Redesigning a helical minibinder for a bacterial soluble P-type ATPase, one trial at a time

The target is a soluble P-type ATPase from Bacteria, and the sequence shown may be one domain of it.

Target sequence: MIRIEIPGTGPVNIQNVIFDYNGTIAADGCLLDGVGPAMNRLAHRLDFHVVTADTFGSVREQLEGVKAEVVLISNQEQDQKKLDVLKHIGSETTMAVGNGVNDALMLKHARLGVAVLGEEGMALPALMSADVMIRHILDLFAFFENPKRLIATLRN

Starting binder, 92 residues: SEENVDGMSDKGLVKLAQEIIAEIKKLIKQLKNKDEEVKKILKIANQFRELLDASVDKKGKVSELTRAQLKKMVKWARAFKKIAEEKLAAEQ

The predicted pose of the binder on its target:
Amino acid sequence: MIRIEIPGTGPVNIQNVIFDYNGTIAADGCLLDGVGPAMNRLAHRLDFHVVTADTFGSVREQLEGVKAEVVLISNQEQDQKKLDVLKHIGSETTMAVGNGVNDALMLKHARLGVAVLGEEGMALPALMSADVMIRHILDLFAFFENPKRLIATLRN
Amino acid sequence: SEENVDGMSDKGLVKLAQEIIAEIKKLIKQLKNKDEEVKKILKIANQFRELLDASVDKKGKVSELTRAQLKKMVKWARAFKKIAEEKLAAEQ
């Protein structure tokens, strides 16, 4: 669990982090460099979850040896399915991280929604639903090691 | 620190967002190197401008964006402007 002090809002406790896979922590189906090691380094403090419609097994292969739970969802109604996963994990202690149109509901309803301006871009609905924008996914993990960076971008 | 957007009218917020987007485009024009991040920022800025233009009716009343959405657009436009400023400074 990580406690984040947000000026004007007060403390926020995060136990869970839920990621969309493609466009968030992966490009072209491949996990981005540094993400696996960062998750493993932080797994004693946070529970990581990766939500994906990918049924090919390539996501599980890419995440082999990475301390994260893979949650498979159907291709249909992905936005609602991602929200359902968030609610099952517990919205009030969960940070959601995404970049696409189908992440907007999850980002809006999470305790903290994070939109990523990543290699595959960022959809406007995700940005408008999020509380925080980051330029690179590794900035999120750097934030967990130094929370002062997140405070600079949060709304009061 | 938070800027003083809380006292602005909806029209004021639209105008502020439009002005920041114009500044972003001006900064990007000055860049020698327009990397992939800059291209993404410009695309988002253009989308913001389209939303802002469509939000104001013929009488100048804001009707298609909520106050909360307008504040978010100002917040994100400021963040993108800062990124463009940093890139331009790095070229000097």
């Amino acid at each position: 669990m990580i406690r984040i002090e947000i000026p004007g809002t007060g403390p926020v406790n995060i136990q869970n982090v839920i990621f969309d896979y493609n466009g968030t922590i992966a490009a072209d189906g491949c996990l981005l460099d540094g993400v696996g090691p960062a998750m493993n380094r932080l797994a004693h403090r946070l529970d990581f979850h990766v939500v994906t419609a990918d049924t090919f097994g390539s996501v599980r292969e890419q995440l082999e040896g990475v301390k994260a739970e893979v949650v498979l969802i159907s291709n249909q109604e992905q936005d609602q399915k991602k929200l359902d996963v968030l609610k099952h994990i517990g919205s009030e202690t969960t940070m959601a991280v995404g970049n696409g149109v189908n992440d907007a509901l999850m980002l809006k309803h999470a305790r903290l929604g994070v939109a990523v301006l990543g290699e595959e871009g960022m959809a406007l609905p995700a940005l408008m639903s999020a509380d925080v924008m980051i330029r690179h996914i590794l900035d999120l993990f750097a934030f967990f090691e130094n929370p002062k960076r997140l405070i600079a971008t949060l709304r009061n | 620190s938070e800027e003083n957007v809380d006292g602005m009218s909806d029209k004021g917020l639209v105008k502020l967002a439009q002005e920041i987007i114009a500044e972003i485009k001006k900064l990007i024009k000055q860049l020698k190197n327009k990397d992939e991040e800059v291209k993404k920022i410009l695309k988002i800025a253009n989308q913001f401008r389209e939303l802002l233009d469509a939000s104001v009716d013929k009488k100048g009343k804001v009707s298609e964006l909520t106050r909360a959405q307008l504040k978010k657009m100002v917040k994100w436009a400021r963040a993108f402007k800062k990124i463009a400023e940093e890139k331009l400074a790095a070229e000097q």

The structures and binding effects described here are all computed predictions; none has been measured.

Does Q69D make this minibinder a better binder? Yes, by a large margin in the predictions, so D69 is carried forward into the new parent. Position 69 sits on the binder's helix 3, where glutamine rests against M128, a helix residue of the target. The shorter, charged aspartate hardly reaches M128, and the binder's K40 also loses a hydrogen bond to the backbone of the target's E119. The contacts therefore don't explain the gain.

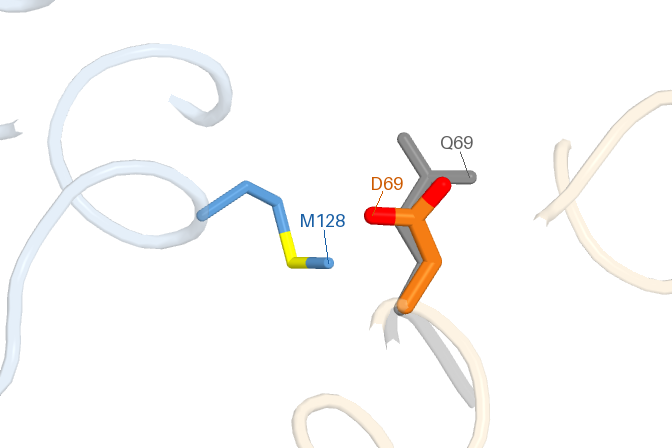
The Q69D substitution near target residue M128, with the old side chain in gray, the new one in orange and the target in blue. In every panel, a dashed line is a polar contact in that particular model; some don't hold up in repeat predictions, and the text doesn't count them.

How would binding to the target shift if the binder took on E37M? It would probably weaken a great deal, and the parent stays as it was. E37, on the binder's helix 2, forms a salt bridge with the target's R135 and also touches L117, both loop residues. Methionine still lies against R135 and reaches the neighboring H136, but it carries no charge. Losing the charge pairing is the likely reason for the drop.

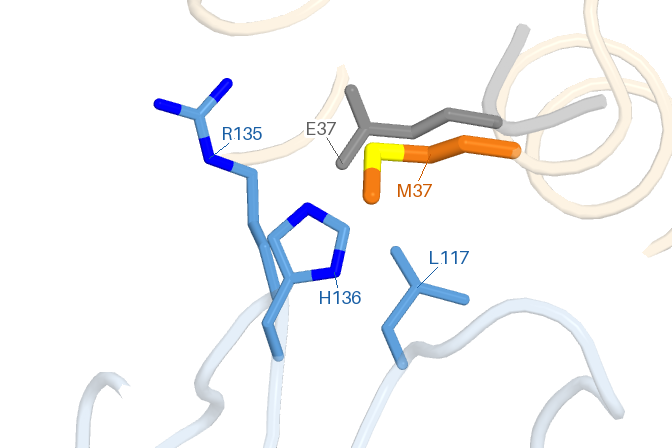
The E37M substitution, with target residues L117, R135 and H136.

We are choosing which designs to keep, so should the I83T variant of the binder bind the target worse than the parent? Yes, much worse by prediction, and I83 is retained. This helix 3 isoleucine rests against the target's R135. With threonine in its place, the model offers no dependable placement against the target, so there are no new contacts to read. Threonine is smaller and more polar, and a loss of hydrophobic contact may be part of the cause.

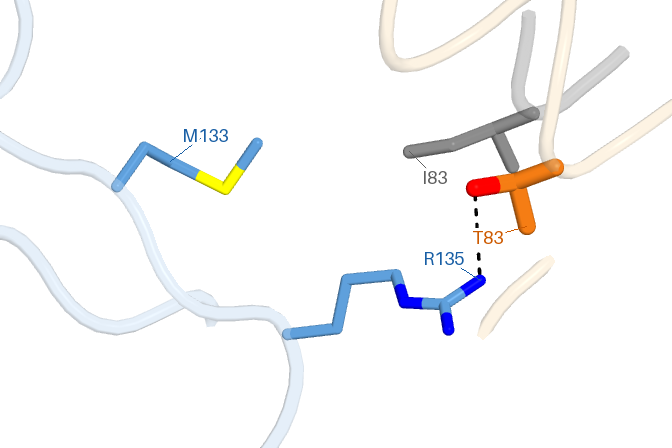
The I83T substitution, with target residues M133 and R135.

Do D69W/E86L together make the minibinder a better binder? No, a far worse one in the predictions, so neither is kept. Both positions are on helix 3. In the parent, D69 has only slight contact with the target's M128, while E86 forms a salt bridge with the target's R135. The variant has no reliably modelled pose. Swapping E86 for leucine removes a charge that faces arginine, which probably hurts, but this trial cannot divide the blame between the two substitutions.

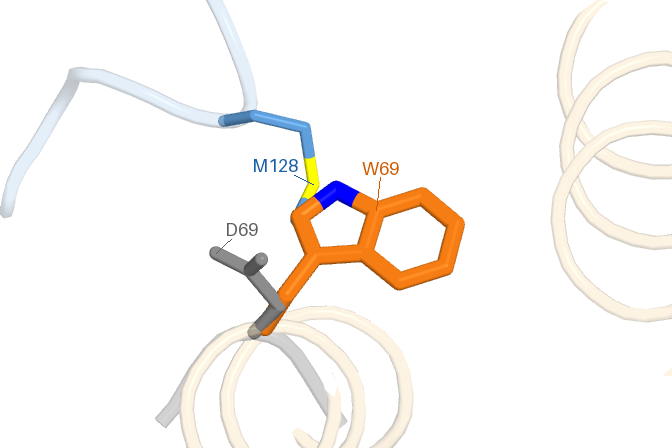
The D69W substitution near target residue M128, with the variant laid onto the earlier design's pose.

How would binding shift if the binder took on W76M? It would likely weaken severely, and W76 stays. This helix 3 tryptophan covers the target's L127, D131, V132 and M133, and its side chain hydrogen-bonds to the backbone of L127. The methionine variant cannot be placed with confidence. Methionine has neither an aromatic ring nor a polar group to make that hydrogen bond, so it is probably a poor replacement here.

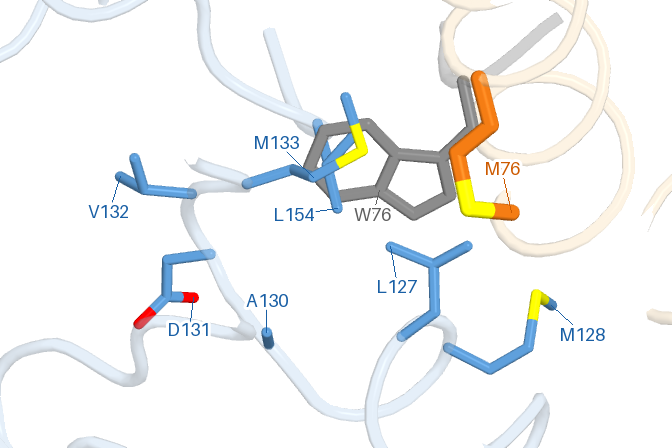
The W76M substitution, with target residues L127, M128, A130, D131, V132, M133 and L154.

Would the A79Q variant be expected to bind the target worse than the parent? No, it is predicted to bind better, and Q79 joins D69 in the new parent. A79, on helix 3, only grazes the target's M133. Glutamine keeps that light contact and adds equally light ones to T153 and N156, near the end of the target chain. A longer, polar side chain plausibly suits those two polar residues, though such faint contacts make this a tentative reading.

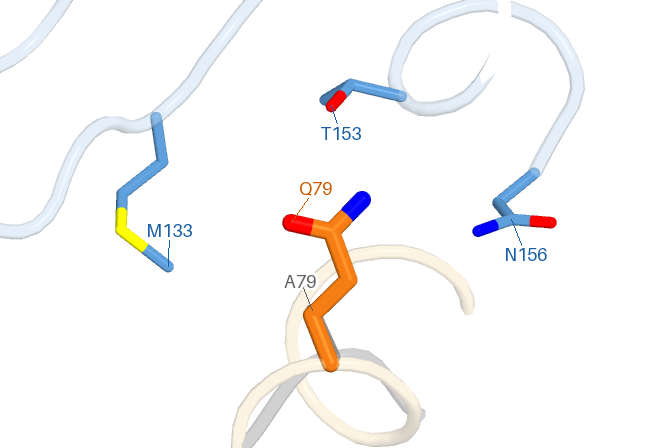
The A79Q substitution, with target residues M133, T153 and N156.

Do M73Y/F80E make this a better binder? No, a much worse one by prediction, and both are dropped. On helix 3, M73 lightly touches the target's M128, and F80 sits against L127 and M133. The changed binder has no trustworthy pose. Putting a negative charge where phenylalanine met two hydrophobic residues is a likely source of trouble, but with M73Y made at the same time, the share of each remains unknown.

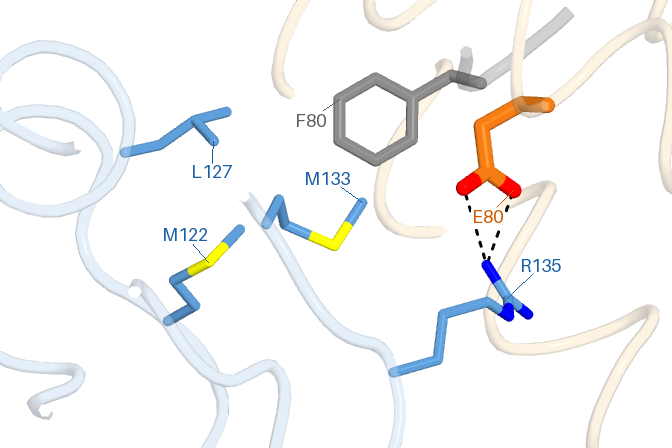
The F80E substitution, with target residues M122, L127, M133 and R135.

What would happen to binding if the binder took on E86L alone? It would probably weaken by a large amount, so E86 remains in the parent. The glutamate's salt bridge with the target's R135 disappears, and leucine finds no lasting contact of its own. The binder's Q47, over on helix 2, also loses its contact with the target's L124. The likeliest reason for the decline is the missing negative charge opposite arginine.

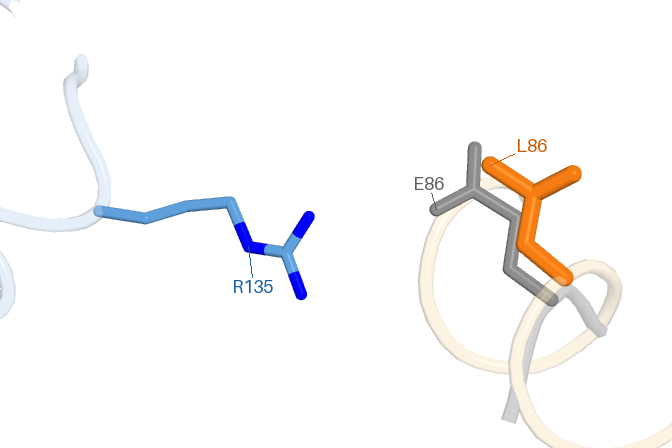
The E86L substitution near target residue R135.

Should the K75R variant bind the target worse than the parent? No, about the same by prediction, and the parent keeps its lysine. K75, on helix 3, hydrogen-bonds to the backbone of the target's D131 and touches N156. Arginine preserves the hydrogen bond but gives up N156, and Q47 loses its contact with L124 as well. Both side chains are long and positively charged, which probably explains why the exchange matters so little.

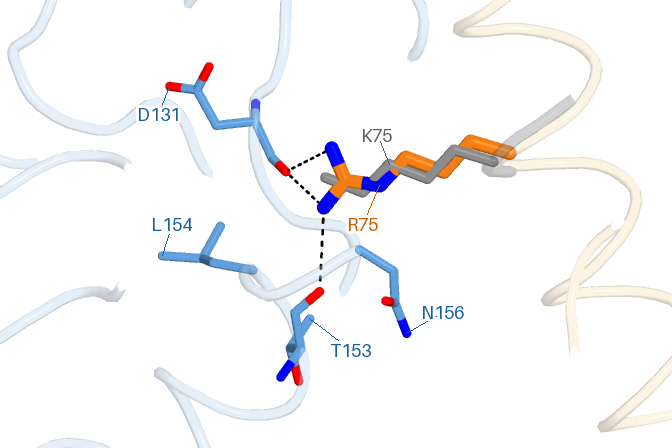
The K75R substitution, with target residues D131, T153, L154 and N156.

Does E86F make the minibinder a better binder? No, the prediction is a far worse one, and E86 is kept. As with leucine, the salt bridge to the target's R135 is gone, and the new side chain settles on nothing in the target. Phenylalanine is large and aromatic but uncharged, so its bulk apparently cannot stand in for the glutamate's charge.

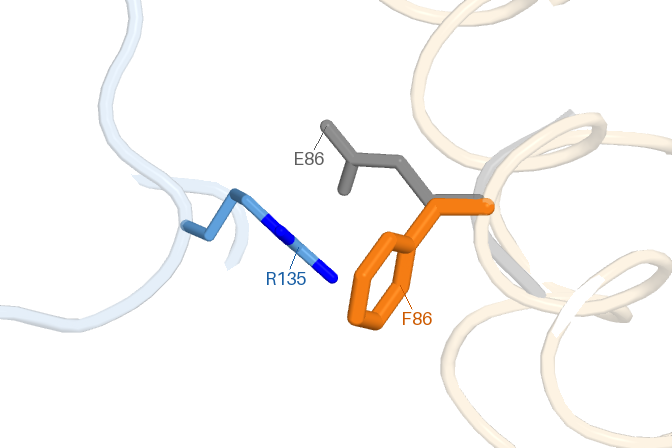
The E86F substitution near target residue R135.

How would binding shift if the binder took on Q47K/F48L? It would probably not shift, and the parent is unchanged. These neighbors sit on helix 2. Lysine at 47 has only a slight hold on the target's L124, where glutamine had a fuller one. Leucine at 48 keeps L124 but loses L127. Elsewhere, the binder's I44 gains contact with the target's M122, and M73 with M128. These gains may offset the losses, though the two substitutions cannot be judged separately.

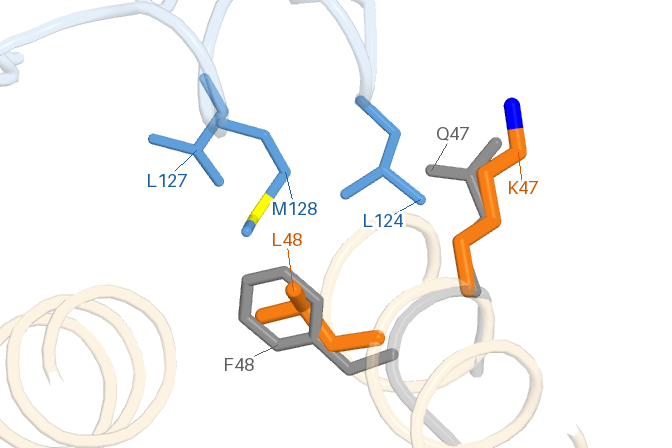
The Q47K and F48L substitutions, with target residues L124, L127 and M128.

Is the E86Y variant likely to bind the target worse than the parent? Yes, much worse in the predictions, so E86 stays once more. Tyrosine has a polar hydroxyl as well as a ring, yet it makes no stable contact with the target, and the salt bridge to R135 is lost. Q47 also lets go of L124. Polarity without a negative charge does not seem to be enough opposite this arginine.

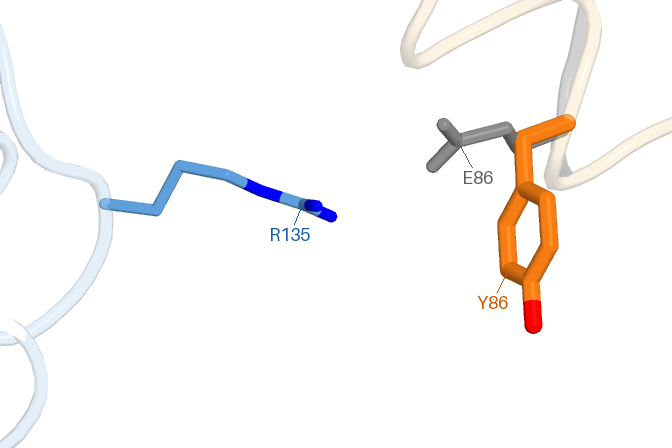
The E86Y substitution near target residue R135.

Do Q47E/W76F make this a better binder? Yes, a better one by prediction, and both are carried forward. E47 keeps the contact with the target's L124. F76 gives up the tryptophan's hydrogen bond to the backbone of L127 and its contact with D131, but still covers L127, V132 and M133. The binder's D69 now rests more fully on M128. An aromatic, wholly hydrophobic side chain plausibly suits those three target residues, though this trial alone cannot say which substitution brings the gain.

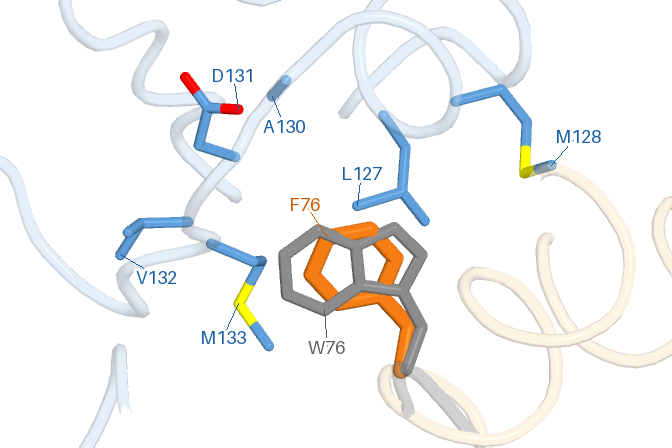
The W76F substitution, with target residues L127, M128, A130, D131, V132 and M133.

What would E37M/E47D do to binding? They would likely weaken it greatly, and the parent holds. M37 touches the target's L117 and R135 but has no salt bridge to offer the arginine. D47 still reaches L124, as the glutamate did. The lost charge at 37 is the more probable cause, since E37M was also predicted to be far worse by itself in an earlier parent. The effect of E47D is not isolated.

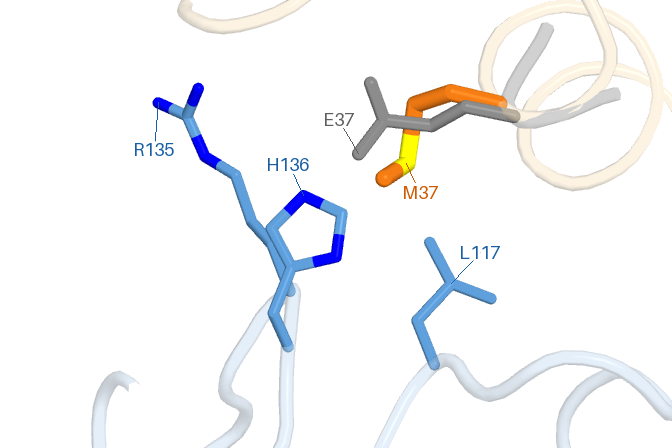
The E37M substitution, with target residues L117, R135 and H136.

Should we expect the E37Y variant to bind the target worse than the parent? Yes, far worse by prediction, and E37 remains. Tyrosine lies against the target's L117 but no longer engages R135. E47 loses its contact with L124 too. The binder's K87, a positive charge uncomfortably close to R135, is no longer near it, yet that relief does not rescue the design. The missing salt bridge again looks like the main cost.

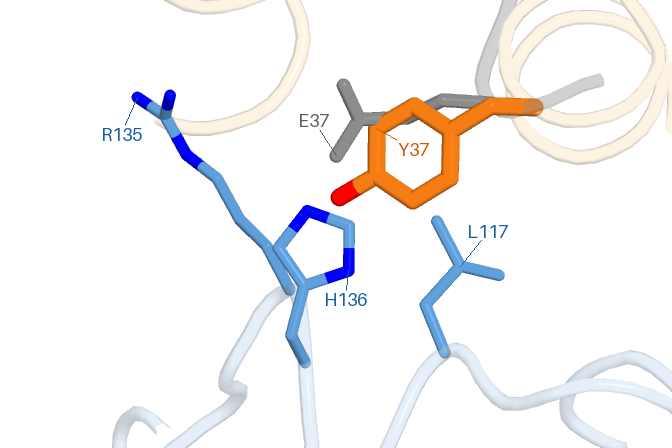
The E37Y substitution, with target residues L117, R135 and H136.

Does E47Q make the minibinder a better binder? No, it is predicted to be no different, so the parent keeps E47. Glutamine and glutamate are similar in size, and both rest on the target's L124, a hydrophobic residue that probably has little use for the charge. This also suggests that, in the earlier Q47E/W76F pair, most of the gain came from W76F.

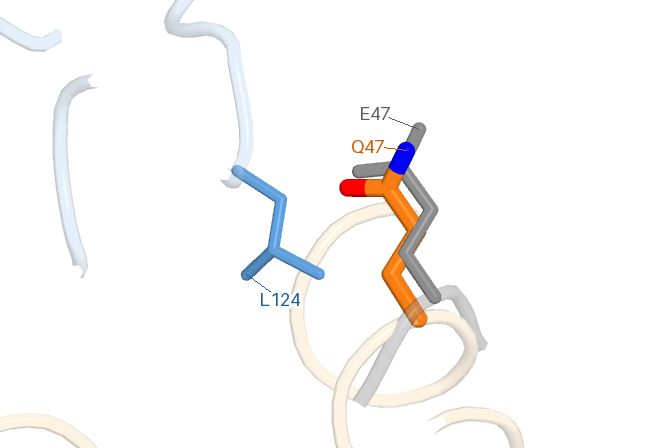
The E47Q substitution near target residue L124.

How would binding change if the binder took on E37I/F76Y? It would probably weaken sharply, and neither is adopted. I37 only brushes the target's L117 and loses the salt bridge with R135. Y76 gains hydrogen bonds to the backbone of L127 and A130 but loses contact with V132, and F80 loses L127. Removing the charge at 37 is a likely cause, while the effect of F76Y by itself stays open.

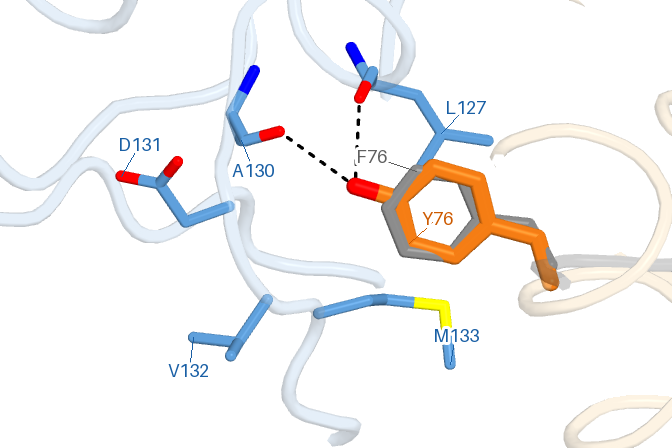
The F76Y substitution, with target residues L127, A130, D131, V132 and M133.

The best design overall is therefore the parent that came out of Q47E/W76F. It carries four substitutions, Q47E, Q69D, W76F and A79Q, and is predicted to bind far better than the starting binder.

Final binder: SEENVDGMSDKGLVKLAQEIIAEIKKLIKQLKNKDEEVKKILKIANEFRELLDASVDKKGKVSELTRADLKKMVKFARQFKKIAEEKLAAEQ

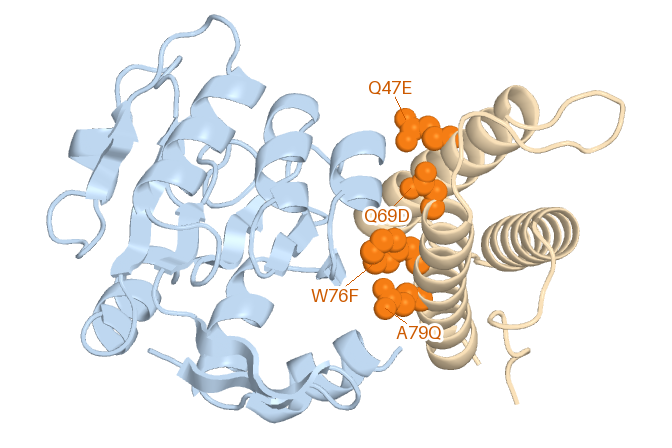
The whole final complex, with the target in pale blue, the binder in pale orange and the side chains that differ from the start as orange spheres.

What does this target want from a binder? Above all, the predictions favor negative charge facing R135. Glutamate at 86 outdoes leucine, phenylalanine and tyrosine, each tried alone. Glutamate at 37 outdoes methionine and tyrosine, and the isoleucine variant, which also changed position 76, fared badly too. Contact with R135 or L117 does not make up for the lost charge. I83, beside the same arginine, is best left as isoleucine rather than threonine.

The second need is a hydrophobic surface over L127, V132 and M133. Position 76 favors an aromatic side chain: phenylalanine looks best so far, methionine does poorly, and tyrosine is unresolved because it was tried only alongside E37I. F80 serves the same patch, and a charge there is probably unwise, though F80E was tested only together with M73Y.

Other positions are more forgiving. At 47, glutamate and glutamine are predicted to be equivalent against L124, and lysine is tolerated when paired with F48L. At 75, lysine or arginine can hold the backbone of D131. Glutamine at 79 is favored over alanine, perhaps through its light contacts with T153 and N156. Aspartate at 69 is strongly favored over glutamine, for reasons the contacts don't reveal, and tryptophan there remains untested by itself. The safest course is to keep both glutamates and the aromatic cover, and to explore around them.